# Changing a minibinder against a bacterial antibiotic biosynthesis monooxygenase

The target was a bacterial antibiotic biosynthesis monooxygenase.

Target sequence: MIAREWKARCPVAKKDGFIAYLYETGIKDTSATEGFKGAQIFTREVDELTFEVTLITYWPTRESIVAFAGQDIEIAKLYPEDDKYELDPDTFVRHYEVIENHWV

Starting binder sequence: SNRPRFDAGAFQRLLKNAQFQLIIKALARRAERQARAEMARRGLSGDAAFNRLALPHIDRNAEEFLRQPYENISEGDLRSARDQMRPGMIEALQ

Co-folded model of the target and the binder:
Amino acid sequence: MIAREWKARCPVAKKDGFIAYLYETGIKDTSATEGFKGAQIFTREVDELTFEVTLITYWPTRESIVAFAGQDIEIAKLYPEDDKYELDPDTFVRHYEVIENHWV
Amino acid sequence: SNRPRFDAGAFQRLLKNAQFQLIIKALARRAERQARAEMARRGLSGDAAFNRLALPHIDRNAEEFLRQPYENISEGDLRSARDQMRPGMIEALQ
């Protein structure tokens, strides 16, 4: 299983709007892609004015990610209205082998 | 895990891709934020100061991006690819 990690920063004032926007873009598009296994959205305060959003998506193979992201899977898939949220997104996306999922 | 080697022909095709134009715009917006933060720290204003300060950030952000998706990109290929990205990044700020 592969975890695809994408991060973006936005102003605190834009956080809730941007999270809602993720459900219409990254979550909608990944969840509609064959092979998609799940997603997590994390947030944290980077500083007093800036929140960071992390989207983790889970996939069985790199080939299943190609169906979402295209052939260059490590180049981020961005959306035209990202500017509306003053987004500072990752442009390079990291992929991780998931060795273990240990949930309670 | 295996990042592709840099290919100049493939990169020229990528520059024409609509999805990659969103990458260009994001890198340009980052350069804009960096330049405006520098202007604020230095008490500078106006379009001439912005244009002068933005260009180094544009080039640096393109170079930092280009070092990530390719295995062992040469310095010559890096500078060439950076220079090819620059017009689109400048246009995105207009």

All structures and effects on binding described here were predicted by computer, not measured in a laboratory.

## Arginine 33 to isoleucine

Arg33, in the binder's second helix, lay against the target's Asp88 and formed a salt bridge with it. With isoleucine in its place, predicted affinity was lower, and the starting design was kept. Ile33 only grazed Asp88, and the binder's Phe20 lost contact with the target's Ile75. A short hydrocarbon side chain probably could not replace arginine's reach and polar interactions beside this acidic loop.

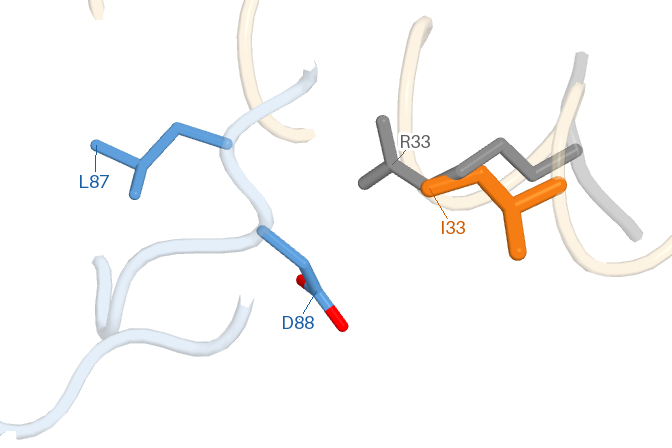
Arginine 33 to isoleucine beside the target's Leu87 and Asp88, with the old side chain gray, the new one orange and target residues blue. Dashes in these pictures mark polar contacts in a single prediction; only those that persist from model to model count as bonds in the text.

## Histidine 57 to arginine

His57, in the binder's third helix, had no lasting contact with the target. Changing it to arginine left predicted affinity about the same, and the change was set aside. Arginine found no steady partner either, which likely explains the indifference.

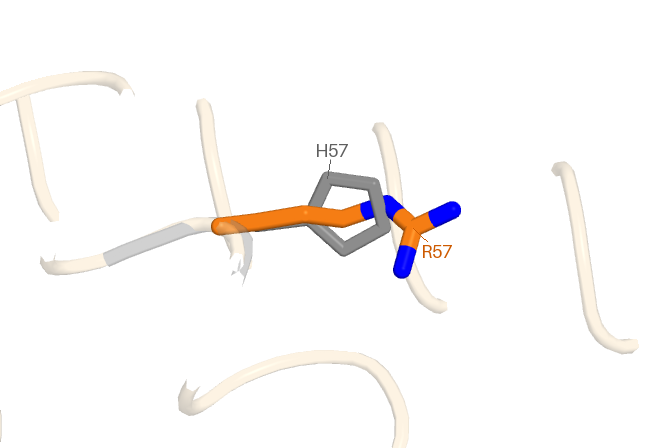
Histidine 57 to arginine, with no target residue near enough to draw.

## Glutamine 19 to methionine

Gln19, in the binder's second helix, brushed the target's Lys77 and Leu78. The methionine variant had similar predicted affinity and was not adopted. Met19 packed against Lys77, but hydrophobic contact with a flexible, charged side chain apparently added little.

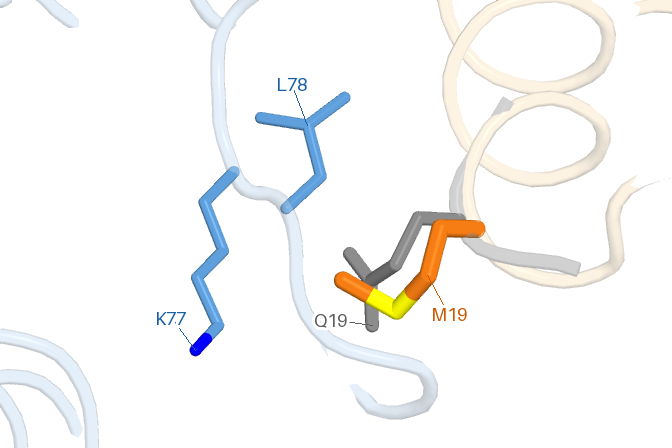
Glutamine 19 to methionine near the target's Lys77 and Leu78.

## Arginine 30 to histidine

Arg30, also in the binder's second helix, made a salt bridge to the target's Asp88 and a hydrogen bond to the backbone of its Pro89. Histidine made little difference to predicted affinity, so arginine stayed. His30 lost both interactions and hardly reached Asp88, suggesting that these bonds mattered less than their appearance implied.

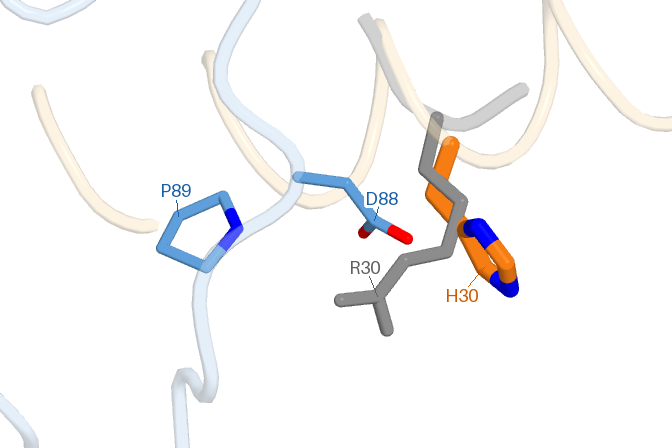
Arginine 30 to histidine near the target's Asp88 and Pro89.

## Arginine 30 to valine

The same arginine, with its bonds to the target's Asp88 and Pro89, was next changed to valine. Predicted affinity held steady, and the starting design remained the best so far.

Val30 rested against Asp88. The binder's Arg33 left Asp88 for the target's Glu86 and the backbone of Leu87, while the binder's Lys25 gained a hydrogen bond to the backbone of the target's Pro80. These long neighbors may have compensated by finding other partners.

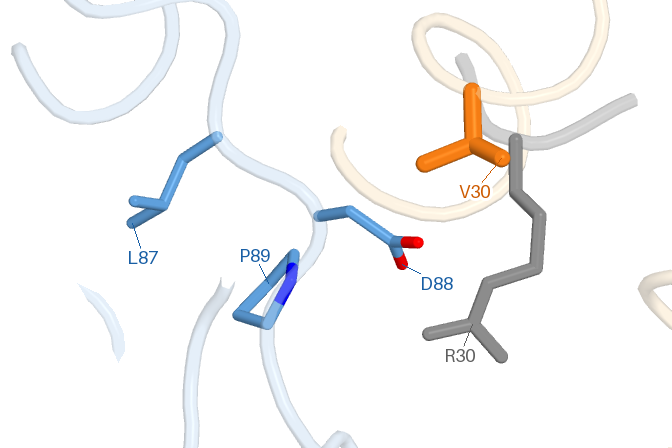
Arginine 30 to valine beside the target's Leu87, Asp88 and Pro89.

## Arginine 29 to tyrosine

Arg29, in the binder's second helix, formed a salt bridge with the target's Asp83. Tyrosine gave no appreciable change in predicted affinity and was not retained. It packed against Asp83 instead. The binder's Lys25 also paired with that aspartate, perhaps making the arginine's charge dispensable.

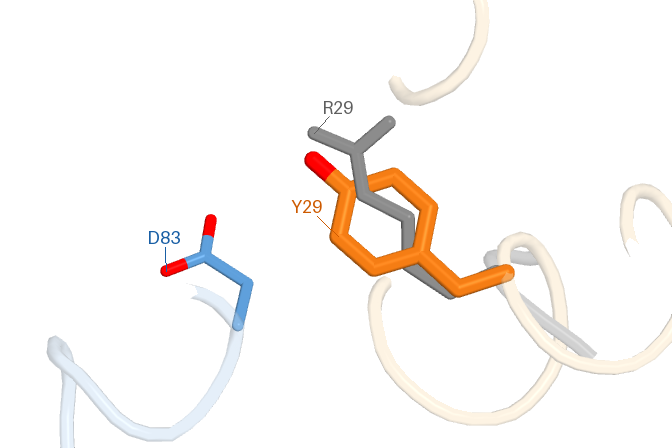
Arginine 29 to tyrosine beside the target's Asp83.

## Arginine 3 to lysine

Arg3, in a loop near the binder's amino terminus, made only glancing contact with the target's Glu74. Predicted affinity was essentially unchanged with lysine, and the variant was dropped. Lys3 skimmed the target's Phe92 instead, so the change preserved the charge and seemingly traded one marginal contact for another.

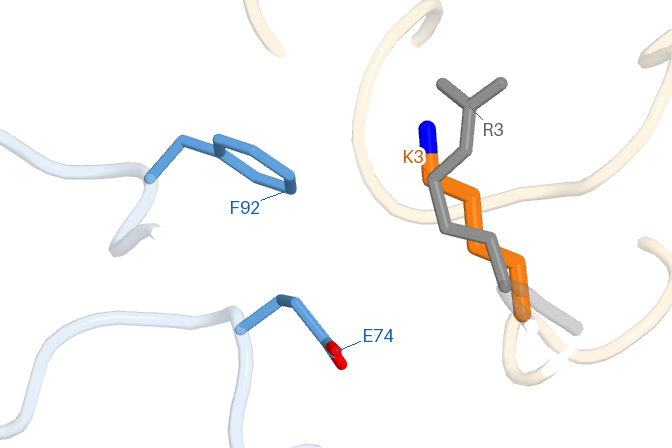
Arginine 3 to lysine near the target's Glu74 and Phe92.

## Isoleucine 23 to threonine

Ile23, in the binder's second helix, packed against the target's Ile75, Ala76, Leu78 and Thr91. Threonine left predicted affinity near its previous level and was not carried forward. The smaller, more polar residue kept only the Thr91 contact. Meanwhile, the binder's Leu14 and Gln19 settled against the target's Ile75 and Lys77, respectively, possibly offsetting the loss.

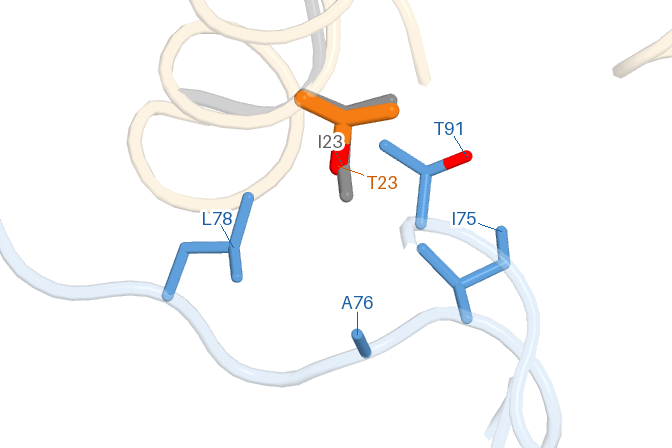
Isoleucine 23 to threonine among the target's Ile75, Ala76, Leu78 and Thr91.

## Glutamine 68 to arginine

Gln68, in the binder's third helix, lay against the target's Phe92. With arginine there, predicted affinity was higher, and this variant became the best design so far.

Arg68 kept the contact, and the binder's Phe65 now reached Phe92 too, although its Phe20 and Ile23 lost touch with the target's Ile75 and Ala76, respectively. Arginine's long chain and flat, charged tip can lie favorably against an aromatic ring, so fuller coverage of Phe92 was a plausible cause.

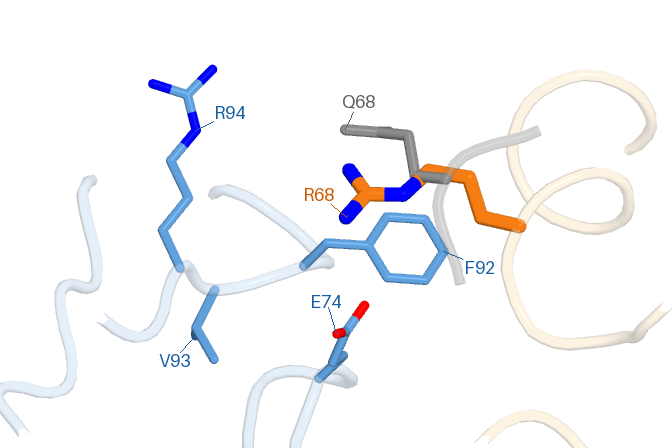
Glutamine 68 to arginine near the target's Glu74, Phe92, Val93 and Arg94.

## Arginine 30 to glycine

In the design carrying Arg68, the binder's Arg30 still bonded to the target's Asp88 and Pro89, while lying near the like charge of the target's Arg9. Changing it to glycine lowered predicted affinity, and arginine was kept.

Gly30 made no steady contact, and the binder's Arg29 stopped packing against the target's Asp83. Since histidine and valine had been tolerated earlier, lost charge alone was an unlikely explanation. Glycine removes the side chain altogether and tends to destabilize a helix.

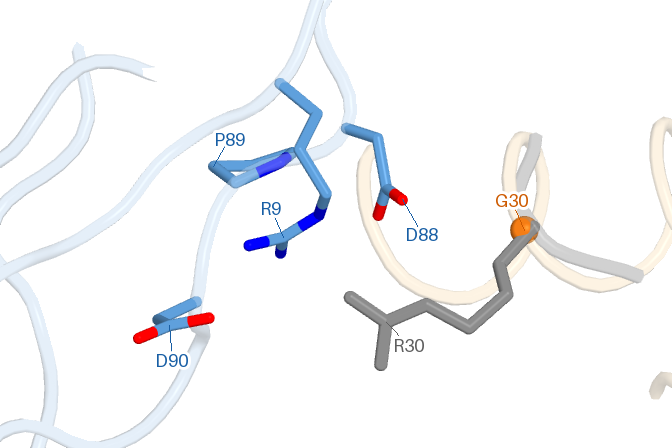
Arginine 30 to glycine near the target's Arg9, Asp88, Pro89 and Asp90.

## Proline 69 to phenylalanine

Pro69, in the binder's third helix, touched the target's Phe92. Phenylalanine gave higher predicted affinity and joined Arg68 in the best design so far.

The new ring kept the Phe92 contact and extended to the target's Asp72 and Ile75. Covering more hydrophobic surface probably accounted for the gain, which came even though the binder's Arg68 now sat near the target's positively charged Arg94.

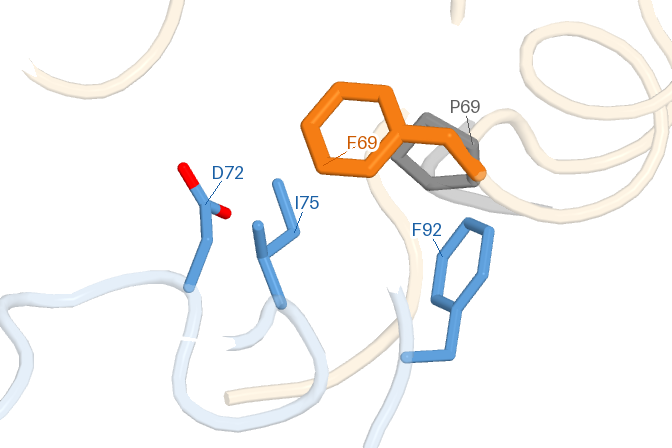
Proline 69 to phenylalanine among the target's Asp72, Ile75 and Phe92.

## Leucine 22 to phenylalanine, arginine 30 to glutamine and phenylalanine 65 to arginine

These changes were made together. In the binder's second helix, Leu22 packed against the target's Leu78, Tyr79 and Pro80, and Arg30 bonded to its Asp88 and Pro89. In the third helix, Phe65 covered the target's Ile75, Thr91 and Phe92.

Predicted affinity was far lower, and the variant was discarded. It could not be placed reliably on the target, so its contacts were unknown. Putting a charge into the hydrophobic site of Phe65 could have been costly, as could crowding at position 22, but no single change could be blamed.

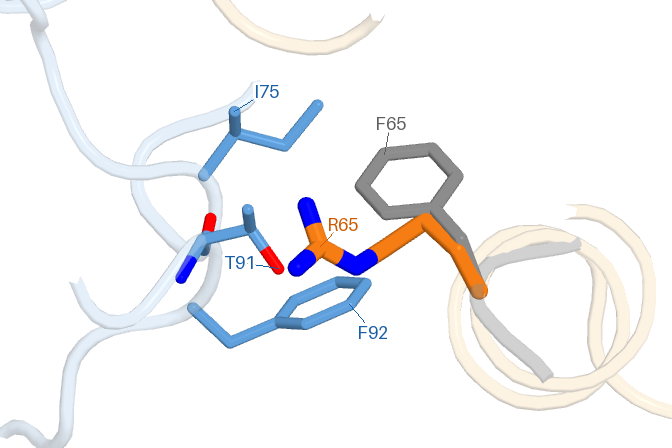
Phenylalanine 65 to arginine near the target's Ile75, Thr91 and Phe92, with the variant laid onto the earlier design's pose.

## Leucine 27 to tyrosine

Leu27, in the binder's second helix, rested on the target's Thr91. Predicted affinity hardly moved with tyrosine, and leucine was retained. Tyr27 both packed against Thr91 and hydrogen-bonded to it, but the binder's Phe65 lost its own contact there, so gain and loss may have canceled. The binder's Arg68 also no longer lay near the target's Arg94.

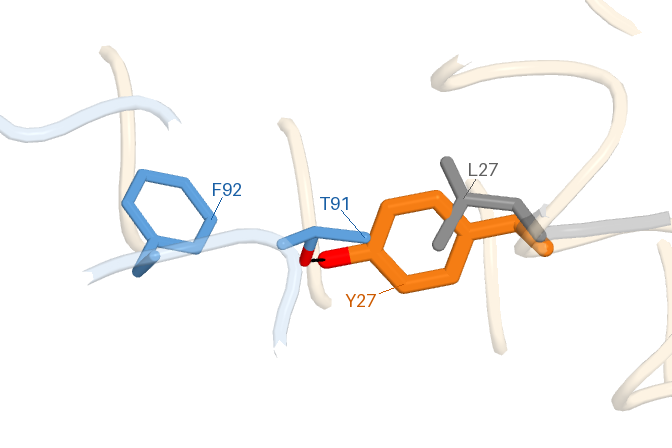
Leucine 27 to tyrosine beside the target's Thr91 and Phe92.

## Alanine 26 to isoleucine

Ala26, in the binder's second helix, sat against the target's Pro89. The isoleucine variant had lower predicted affinity and was rejected. Ile26 touched Thr91 as well as Pro89, but the binder's Ile23 lost contact with the target's Leu78 and Thr91. The bulky, branched side chain may have propped the helix away from a loop that alanine fitted closely.

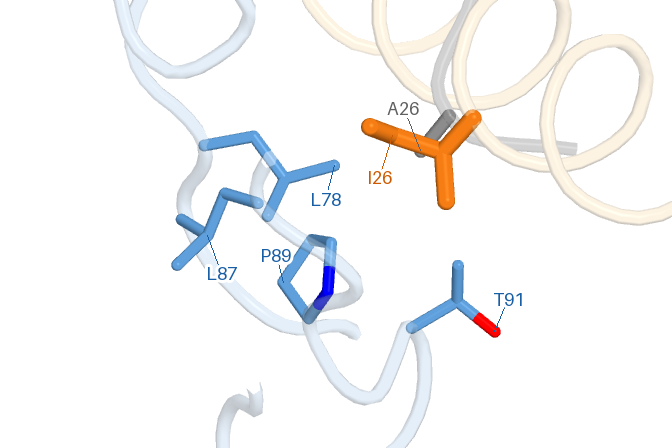
Alanine 26 to isoleucine among the target's Leu78, Leu87, Pro89 and Thr91.

## Leucine 14 to lysine, glutamine 19 to asparagine and arginine 36 to leucine

Neither Leu14, in the binder's first helix, nor Arg36, in its second, made steady contact with the target. Gln19 by now packed against the target's Lys77 and hydrogen-bonded to the backbone of Leu78. Together, the changes produced higher predicted affinity, and all were carried into the best design so far.

Lys14 formed a salt bridge with the target's Asp72. The shorter Asn19 hydrogen-bonded to the target's backbone at both Ala76 and Leu78, while Leu36 stayed out of contact. The new polar interactions were plausible contributors, but none of these changes was tested alone.

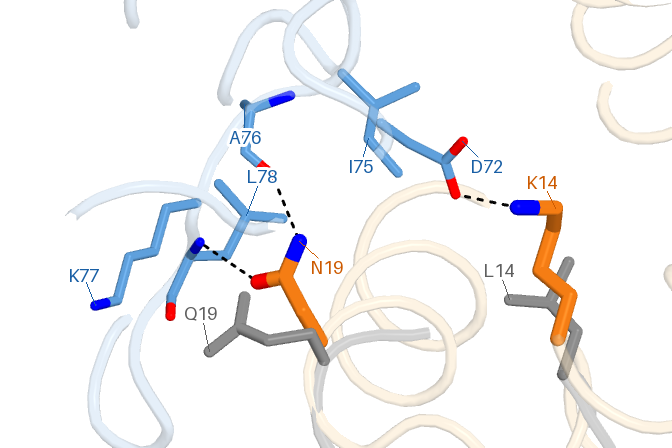
Glutamine 19 to asparagine and leucine 14 to lysine near the target's Asp72, Ile75, Ala76, Lys77 and Leu78.

## Phenylalanine 69 to asparagine

The binder's Phe69 packed against the target's Asp72, Ile75 and Phe92. With asparagine, predicted affinity was much lower, so phenylalanine stayed.

Asn69 touched Phe92 and hydrogen-bonded to the target's Thr91, but the whole binder shifted. Its Asn19 lost the bonds to the target's backbone, and its Leu22 left the target's Tyr79. New contacts from the binder's Pro4 and Lys14 evidently did not compensate. As with the earlier gain over proline, the result suggested that a large hydrophobic ring anchored this part of the interface.

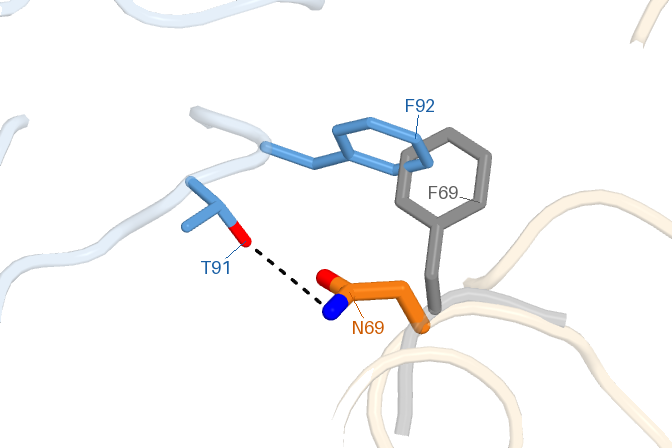
Phenylalanine 69 to asparagine near the target's Thr91 and Phe92, with the old binder laid onto the new pose.

## Isoleucine 23 to valine

The binder's Ile23 now touched the target's Ile75, Leu78 and Thr91. Valine gave comparable predicted affinity and was not adopted. Like threonine before it, it kept only the Thr91 contact, implying that isoleucine's extra reach contributed little.

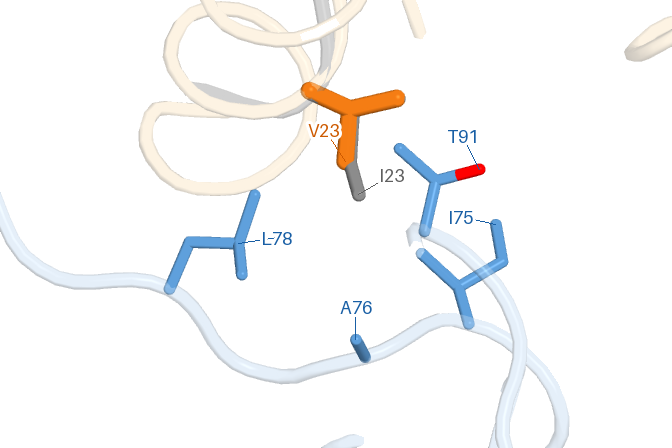
Isoleucine 23 to valine among the target's Ile75, Ala76, Leu78 and Thr91.

## Leucine 22 to valine

The binder's Leu22 lay against the target's Leu78, Tyr79 and Pro80. Shortening it to valine resulted in lower predicted affinity, and leucine was kept. Val22 touched the same residues, so the contacts did not explain the decline. Looser packing or valine's weaker preference for helices might have been responsible.

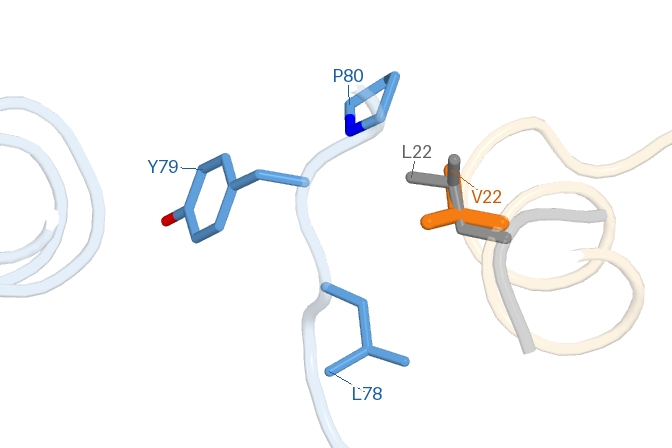
Leucine 22 to valine beside the target's Leu78, Tyr79 and Pro80.

## The final design

The best design overall combined Lys14, Asn19, Leu36, Arg68 and Phe69. Its predicted affinity was far higher than that of the starting binder, and its interface was modelled with confidence.

Final binder sequence: SNRPRFDAGAFQRKLKNANFQLIIKALARRAERQALAEMARRGLSGDAAFNRLALPHIDRNAEEFLRRFYENISEGDLRSARDQMRPGMIEALQ

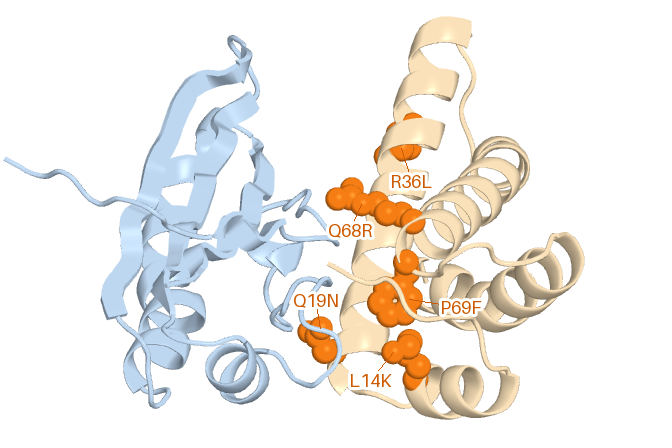
The final complex, with the target pale blue, the binder pale orange and side chains that differ from the start as orange spheres.

## What this target wants from a binder

The predictions favored thorough coverage of the target's Ile75 and Phe92. On the binder, that meant phenylalanine at 69 and arginine at 68, alongside Phe65, which was never changed alone. Along the second helix, they favored leucine at 22 against the target's Leu78, Tyr79 and Pro80, and a small alanine at 26 against its Pro89.

Around this core, the predictions favored a long, positive side chain at binder position 33, near the target's Asp88. Lys14 facing the target's Asp72 and Asn19 bonding to its backbone were supported only as a group with Leu36. Binder positions 23, 27, 29 and 30 tolerated some substitutions despite touching the target.

The changes to avoid, by these predictions, were asparagine at 69, glycine at 30, isoleucine at 26 or 33, valine at 22, and the combination of Phe22, Gln30 and Arg65. An added contact did not ensure higher predicted affinity, particularly when neighboring residues lost theirs.